The target is ribosome-binding factor A from the Parcubacteria group: MRKLGNEPLKINDSPANRRLPKLESLLRSEVGSAMERELELPGGALLTITSVKVLPDLSQTRIGVSILPTEKQDQVFKILISATANLQRIVNRRLKLYRVPRLSFYFDDSLEKADKIDRLLDNLSTK

The starting binder is a nanobody, numbered sequentially along its chain: QVQLVESGGGLVQPGRSLRLSCAASGYNLRYAILAWYRQAPGKQRELVASIDVGGSTYYADSVKGRFTISRDNGKNTVYLQMNSLKPEDTAVYYCNVFGLDYWGQGTQVTVSS

Here is the predicted structure of the unmutated complex.
Amino acid sequence: MRKLGNEPLKINDSPANRRLPKLESLLRSEVGSAMERELELPGGALLTITSVKVLPDLSQTRIGVSILPTEKQDQVFKILISATANLQRIVNRRLKLYRVPRLSFYFDDSLEKADKIDRLLDNLSTK
Amino acid sequence: QVQLVESGGGLVQPGRSLRLSCAASGYNLRYAILAWYRQAPGKQRELVASIDVGGSTYYADSVKGRFTISRDNGKNTVYLQMNSLKPEDTAVYYCNVFGLDYWGQGTQVTVSS
Repeated sequence: MRKLGNEPLKINDSPANRRLPKLESLLRSEVGSAMERELELPGGALLTITSVKVLPDLSQTRIGVSILPTEKQDQVFKILISATANLQRIVNRRLKLYRVPRLSFYFDDSLEKADKIDRLLDNLSTK
Repeated sequence: QVQLVESGGGLVQPGRSLRLSCAASGYNLRYAILAWYRQAPGKQRELVASIDVGGSTYYADSVKGRFTISRDNGKNTVYLQMNSLKPEDTAVYYCNVFGLDYWGQGTQVTVSS
């Protein structure tokens, strides 16, 4: 397998690293559920988890989110950031882990880019 | 559209300091987890430091205690303060928006006696 491109290099495998994909999947599910129950988003806004990566030292979970439409991105991201401590508390309670990695959210513009391309393709097809 | 431009590299003697900067345009760094990577000749690119939206940091063991990452959201810029530089720190240093395919062109840091 080639290891090309711009992504961060992975730490070599250890017993903790072999468990990371399972932990990432669990965190994706629990954070998603907590966001759905706890966040009050402005009407018409879509907030999507696009990536969940746990650092090898288990200190942080880095969660990428995309937000549509574009004009609501700042408002929704601020809501998410303001709610992070509450989301962390809920996830800590729901997971019976010795230590749950700290939640770190970041904005991912991949959904915005895909939507823009789809709109351009739709315009070519229908107009 | 998105540009990341690193600066501040150079040739320095061991034990000295350098401060790298990375200025962004076309992307608001306030919402980003920002990272510095480095790549020495013949080596794989490695994560050096990162800082999240709330200011929490991560450092590779090889640089912990010597390097400090920081951000200035008002200037849309991320910094890497590199103290007590060693020859082993010689590399091209890149800034990156974590998890996304946005990279700078890199700045060369050379530590040689």

All structures and effects of sequence changes described here are computed predictions, not measurements.

## Mutant 1

Ile33Trp, Asp52Phe, Ser56Glu and Asp101Leu come together. In CDR1, Ile33 rests against the target's Arg62 and Tyr106. In CDR2, Asp52 and Ser56 hydrogen-bond to its Ser104 and Arg102, respectively; CDR3's Asp101 has no stable contact. Predicted binding worsens sharply, and no reliable pose emerges. Two large rings may crowd the target's strands, but no swap is isolated.

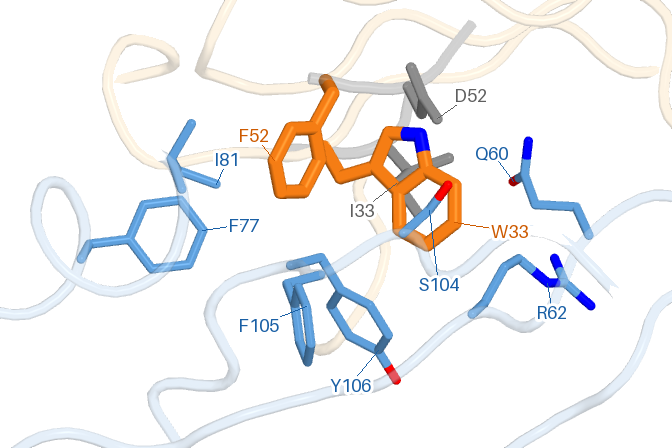
Ile33Trp and Asp52Phe near the target's Arg62, Ser104 and Tyr106, with old side chains gray, new ones orange and target residues blue. In every panel, a dashed line is a polar contact in that particular model; the discussion ignores those that don't recur across predictions.

## Mutant 2

Tyr31Ile replaces a CDR1 residue that hydrogen-bonds to the target's Asp74, lies against Phe77 and Phe107, and pairs backbones with Phe107. This mutant is predicted to bind far less tightly than the running best. Its placement is uncertain. Isoleucine lacks both ring and hydroxyl, suggesting that tyrosine anchors the loop.

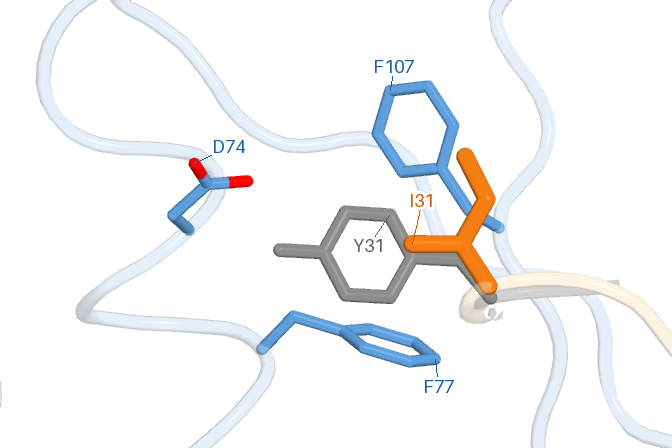
Tyr31Ile beside the target's Asp74, Phe77 and Phe107.

## Mutant 3

Ala32Val enlarges a CDR1 residue that grazes the target's Tyr106. Modelled binding holds about steady, and the swap is not kept. Valine also brushes the target's Phe107, apparently too lightly to matter.

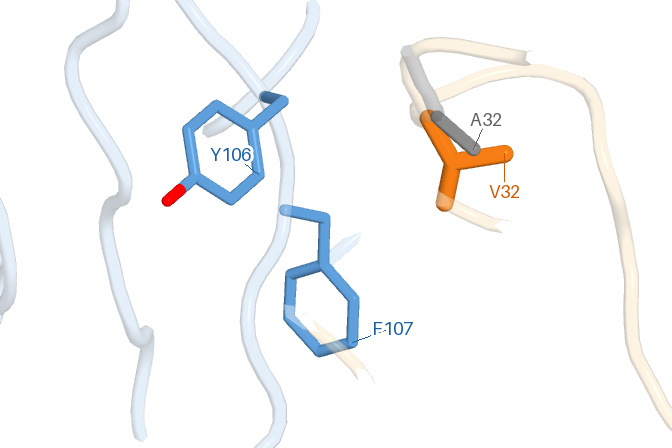
Ala32Val beside the target's Tyr106 and Phe107.

## Mutant 4

Gly54Leu adds a side chain at a CDR2 position with no lasting contact. The swap is predicted to make a better binder, which becomes the running best. Leucine settles against the target's helical Ile81 and Thr84, probably burying exposed nonpolar surface. Nearby, the binder's Ser56 and Thr57 backbone gain hydrogen bonds to the target's Gln60.

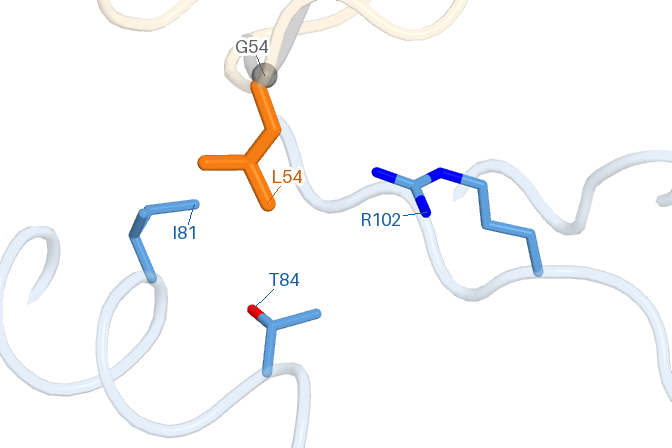
Gly54Leu with the target's Ile81, Thr84 and Arg102.

## Mutant 5

Ile33Val trims a side chain now touching the target's Arg62, Ser104 and Tyr106. Predicted binding worsens. Valine keeps the first and last of these but misses Ser104, so it may fill the space less completely.

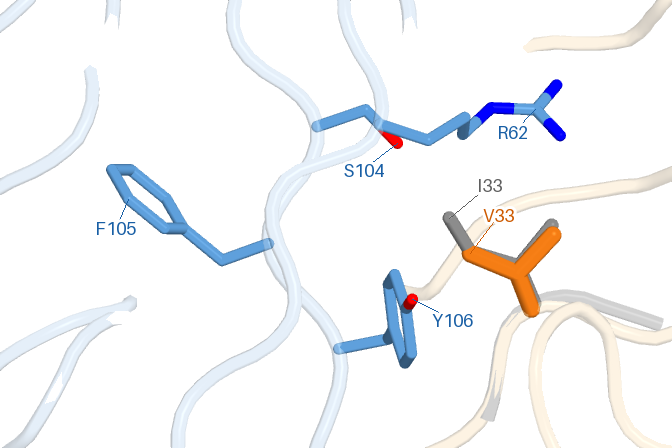
Ile33Val facing the target's Arg62, Ser104 and Tyr106.

## Mutant 6

Tyr31Lys, Ile33Asp, Asp52Tyr and Phe98Val are combined. Besides the Tyr31 and Ile33 contacts, this involves Asp52, now also salt-bridged to the target's Arg102, and CDR3's Phe98, which lies against the target's Arg62 and Tyr106. The mutant is expected to bind far less tightly, and has no dependable pose. Removing so much nonpolar packing is a plausible cause.

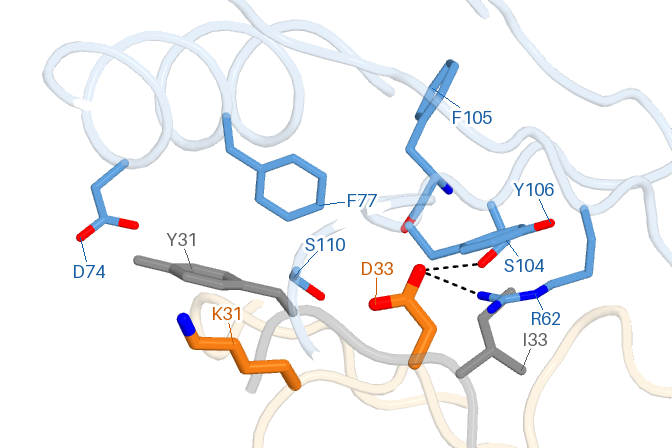
Tyr31Lys and Ile33Asp near the target's Arg62, Asp74, Phe77 and Tyr106.

## Mutant 7

Asp52Gln comes with Tyr58Val, Leu100Thr and Tyr102Trp. CDR2's Tyr58 covers the target's loop residues Leu55 and Asp57. In CDR3, Leu100 touches the target's Asp108, and Tyr102 hydrogen-bonds to its Asp109 and Lys113. Modelled binding drops steeply. With no trustworthy pose, the loss cannot be assigned to one swap.

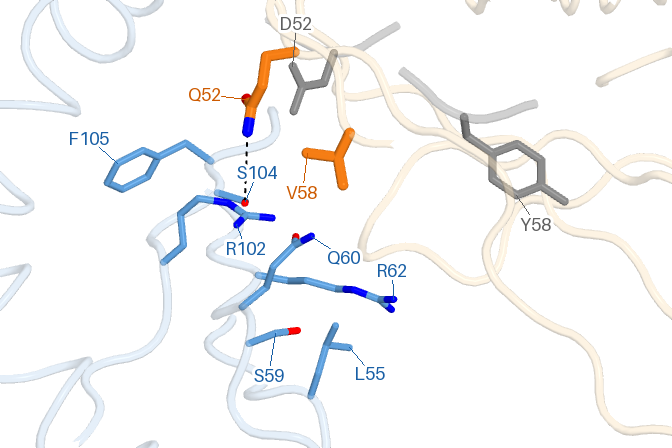
Asp52Gln and Tyr58Val near the target's Leu55, Arg102 and Ser104.

## Mutant 8

Ala32Asn, Ile33Ser, Ser50Asp and Ser56Glu alter both CDR1 and CDR2. Ser50 hydrogen-bonds to the target's Arg62, which Ile33 also touches, and Ser56 to its Gln60 and Arg102. The prediction is a much poorer binder, with no clear placement. Acids might seem suited to these arginines, but any gain may be outweighed by burying charge and losing Ile33's packing.

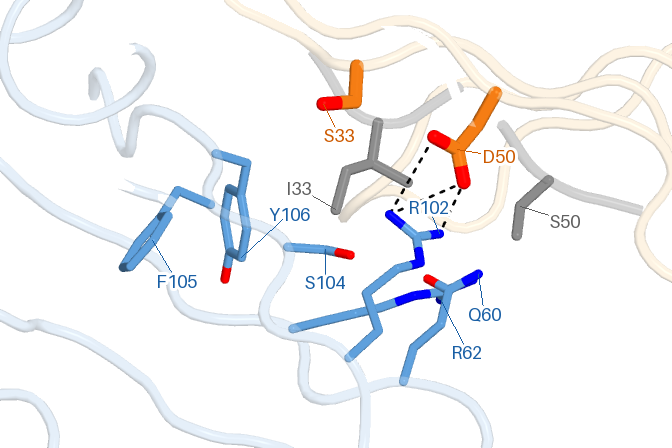
Ile33Ser and Ser50Asp near the target's Gln60, Arg62 and Tyr106.

## Mutant 9

Ile33Leu moves the branch point of the side chain lying against the target's Arg62, Ser104 and Tyr106. Predicted binding worsens. Leucine misses Ser104 and the binder shifts, losing the Asp52 salt bridge, Leu100's packing and one Tyr102 hydrogen bond. Since valine also falls short, both size and shape seem to matter.

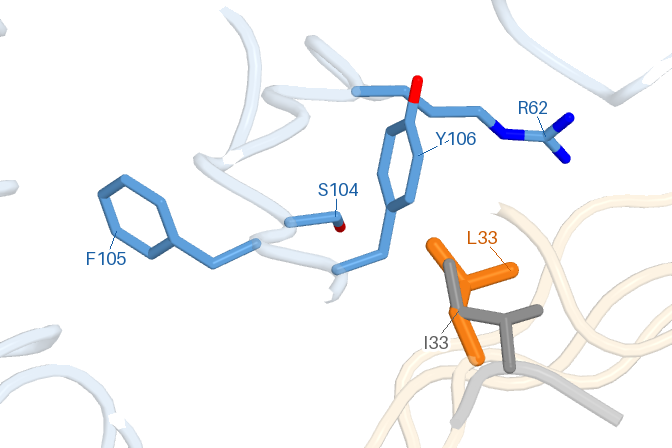
Ile33Leu facing the target's Arg62, Ser104 and Tyr106.

## Mutant 10

Leu34Met changes a CDR1 residue with no consistent target contact. The mutant is predicted to engage the target more tightly and becomes the running best. Methionine makes no steady contact either, so the interface does not explain the gain; packing within the nanobody might.

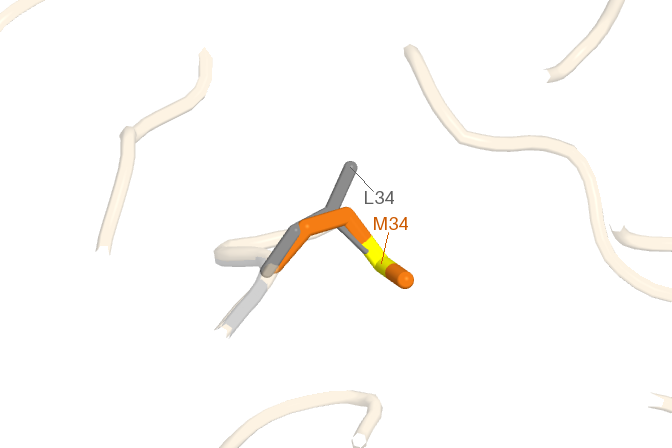
Leu34Met, with no target residue close enough to draw.

## Mutant 11

Asp52Asn removes the charge from a residue that touches and hydrogen-bonds to the target's Ser104. Modelled binding falls sharply. Asparagine keeps both interactions, although the binder's Thr57 loses its backbone bond to the target's Gln60. The charge probably matters near the target's Arg102, even though the running best shows no salt bridge there.

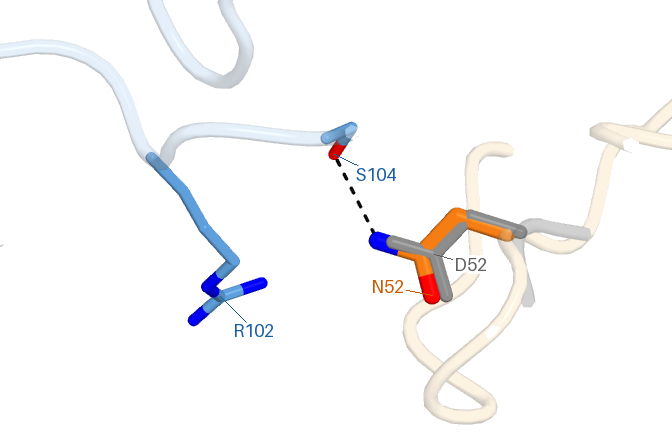
Asp52Asn beside the target's Arg102 and Ser104.

## Mutant 12

Tyr27Trp, Tyr31Lys, Ala32Phe and Leu100Val are combined. CDR1's Tyr27 hydrogen-bonds to the backbone of the target's Phe107, while Tyr31 spans the target's Gln73, Asp74, Phe77 and Phe107. A much poorer binder is predicted. Lys31 forms a salt bridge with the target's Asp74 and Phe32 meets its Phe107 and Asp109, but Trp27 and Val100 make little contact. The pose shifts, suggesting that the new contacts come at the expense of overall fit.

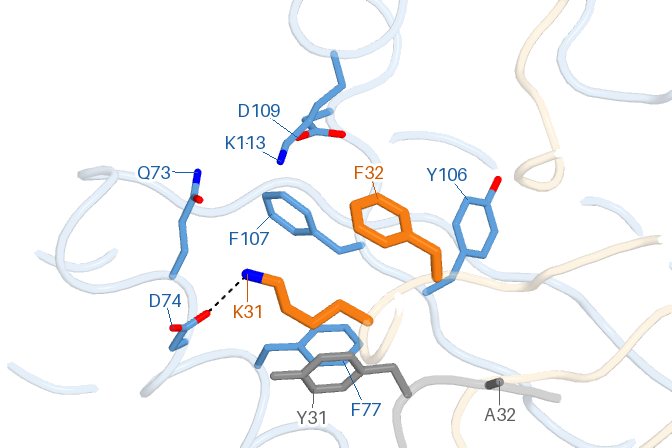
Tyr31Lys and Ala32Phe near the target's Asp74, Phe77, Phe107 and Asp109.

## Mutant 13

Tyr27Asn shortens the side chain that reaches the target's Phe107 backbone. Predicted binding worsens. Asparagine only skims the target's Asp109, and the binder's Tyr31, Ile33 and Leu100 each lose some packing. The long aromatic side chain may help seat this edge of the interface.

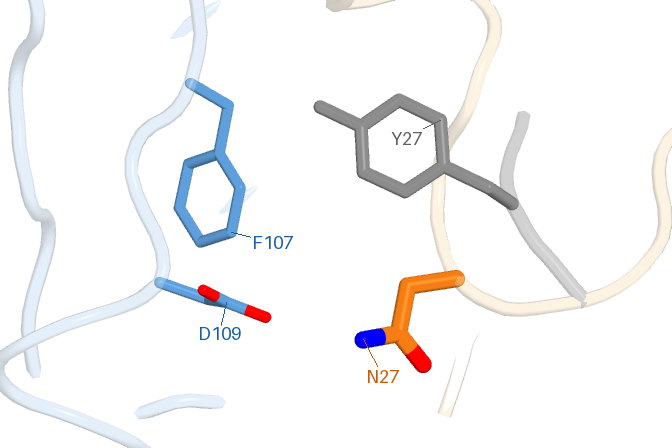
Tyr27Asn beside the target's Phe107 and Asp109.

## Mutant 14

Ser56Asn, Tyr58Glu, Phe98Tyr and Gly99Phe come together. Ser56 bonds to the target's Arg102, Tyr58 covers its Leu55 and Asp57, and Phe98 and, faintly, Gly99 touch its Tyr106. The mutant is expected to bind far less tightly. Tyr98 retains the old contacts, Phe99 adds packing, and Asn56 leans on the target's Arg102. Glu58 pairs with that arginine but leaves the target's Leu55 and sits near its Asp57, so repulsion may contribute.

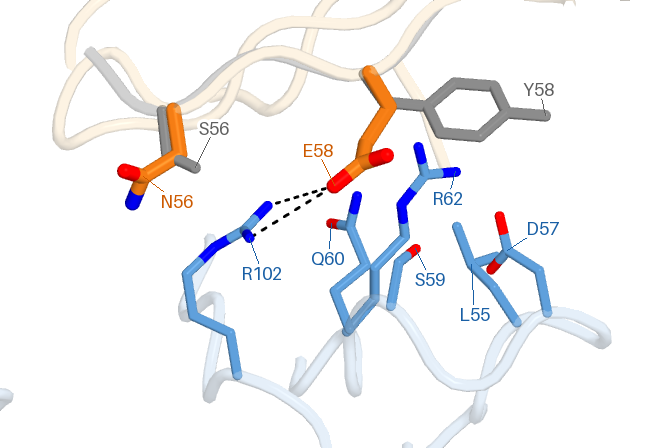
Tyr58Glu and Ser56Asn near the target's Leu55, Asp57 and Arg102.

## Mutant 15

Tyr58Arg puts a positive charge in place of the ring over the target's Leu55 and Asp57. Modelled binding is about unchanged, and tyrosine stays. Arginine still touches the target's Leu55, forms a salt bridge with Asp57 and hydrogen-bonds to Ser59. Repulsion from the target's Arg62 and the loss of the binder's Thr57 backbone bond may offset those gains.

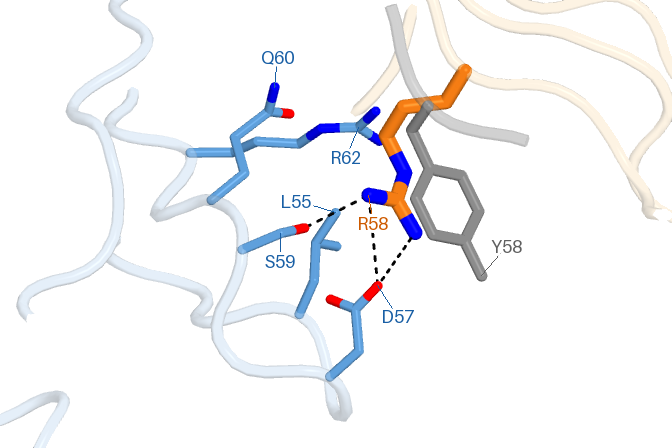
Tyr58Arg with the target's Leu55, Asp57, Ser59 and Arg62.

## Mutant 16

Leu54Phe enlarges the side chain resting on the target's Ile81 and Thr84. The swap is predicted to leave a poorer binder. Phenylalanine touches the same pair, so the contacts offer little explanation; a rigid ring may suit the helix surface less well.

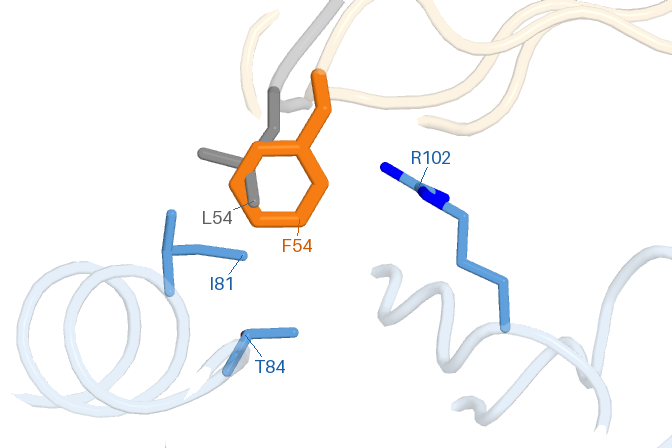
Leu54Phe with the target's Ile81, Thr84 and Arg102.

## Mutant 17

Leu29Ile, Ala32Gln, Ser56Asn and Leu100Thr are combined. CDR1's Leu29 has no steady contact, Ala32 grazes the target's Tyr106, Ser56 bonds to its Arg102 and Leu100 touches its Asp108. Predicted binding improves, and all four swaps are kept. Gln32 hydrogen-bonds to the target's Phe107 backbone, while the binder's Tyr27 loses that bond and meets the target's Asp109. Asn56 rests against the target's Arg102; Ile29 and Thr100 have no stable contacts. Glutamine's bond may help, but no swap can be credited alone.

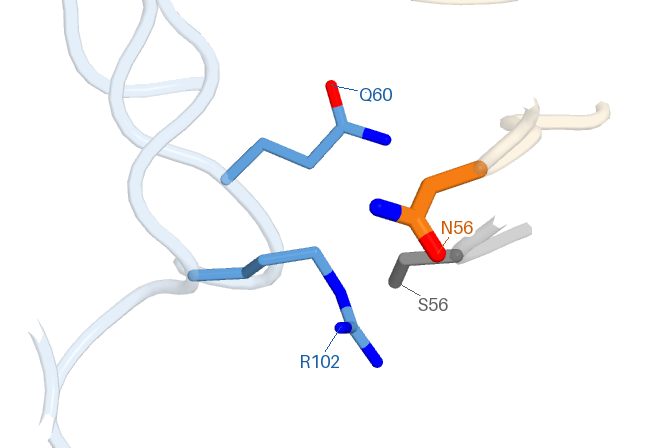
Ser56Asn beside the target's Gln60 and Arg102.

## What the predictions favor

Mutant 17 is the best overall and is predicted to bind far better than the start, with a confidently modelled interface. It carries Leu29Ile, Ala32Gln, Leu34Met, Gly54Leu, Ser56Asn and Leu100Thr.

Final sequence: QVQLVESGGGLVQPGRSLRLSCAASGYNIRYQIMAWYRQAPGKQRELVASIDVLGNTYYADSVKGRFTISRDNGKNTVYLQMNSLKPEDTAVYYCNVFGTDYWGQGTQVTVSS

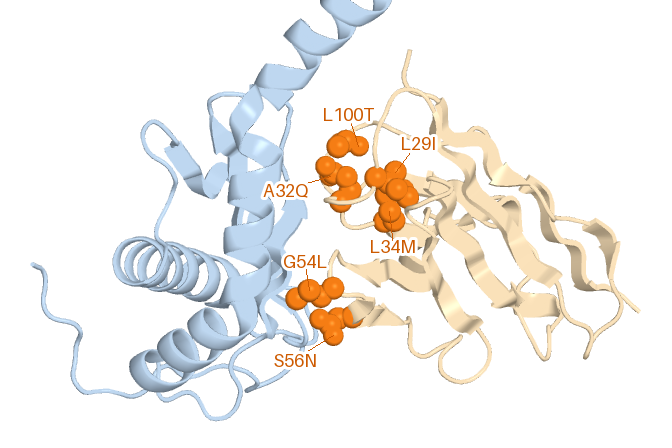
The final complex, with the target pale blue, the binder pale orange and side chains that differ from the start as orange spheres.

Against the target's helix, the predictions favor binder Tyr31 at Asp74 and Phe77, and aliphatic side chains around Ile81: Val53, and leucine rather than glycine or phenylalanine at 54.

Across the target's strands, they favor isoleucine at binder position 33, which joins Phe98 against the target's Arg62 and Tyr106, and a negative charge at 52, near the target's Ser104 and Arg102. Binder Ser50, Gln32 and the Thr57 backbone supply hydrogen bonds, although none is tested alone. At the edges, tyrosine is preferred to asparagine at binder position 27, and 58 accepts tyrosine or arginine over the target's Leu55. Methionine is favored at 34, away from the target.

The predictions argue against replacing Tyr31 with isoleucine, trimming or reshaping Ile33, and neutralizing Asp52. An acid facing the target's Asp57 is also suspect, and every combination that alters binder position 31, 33 or 52 fares far worse.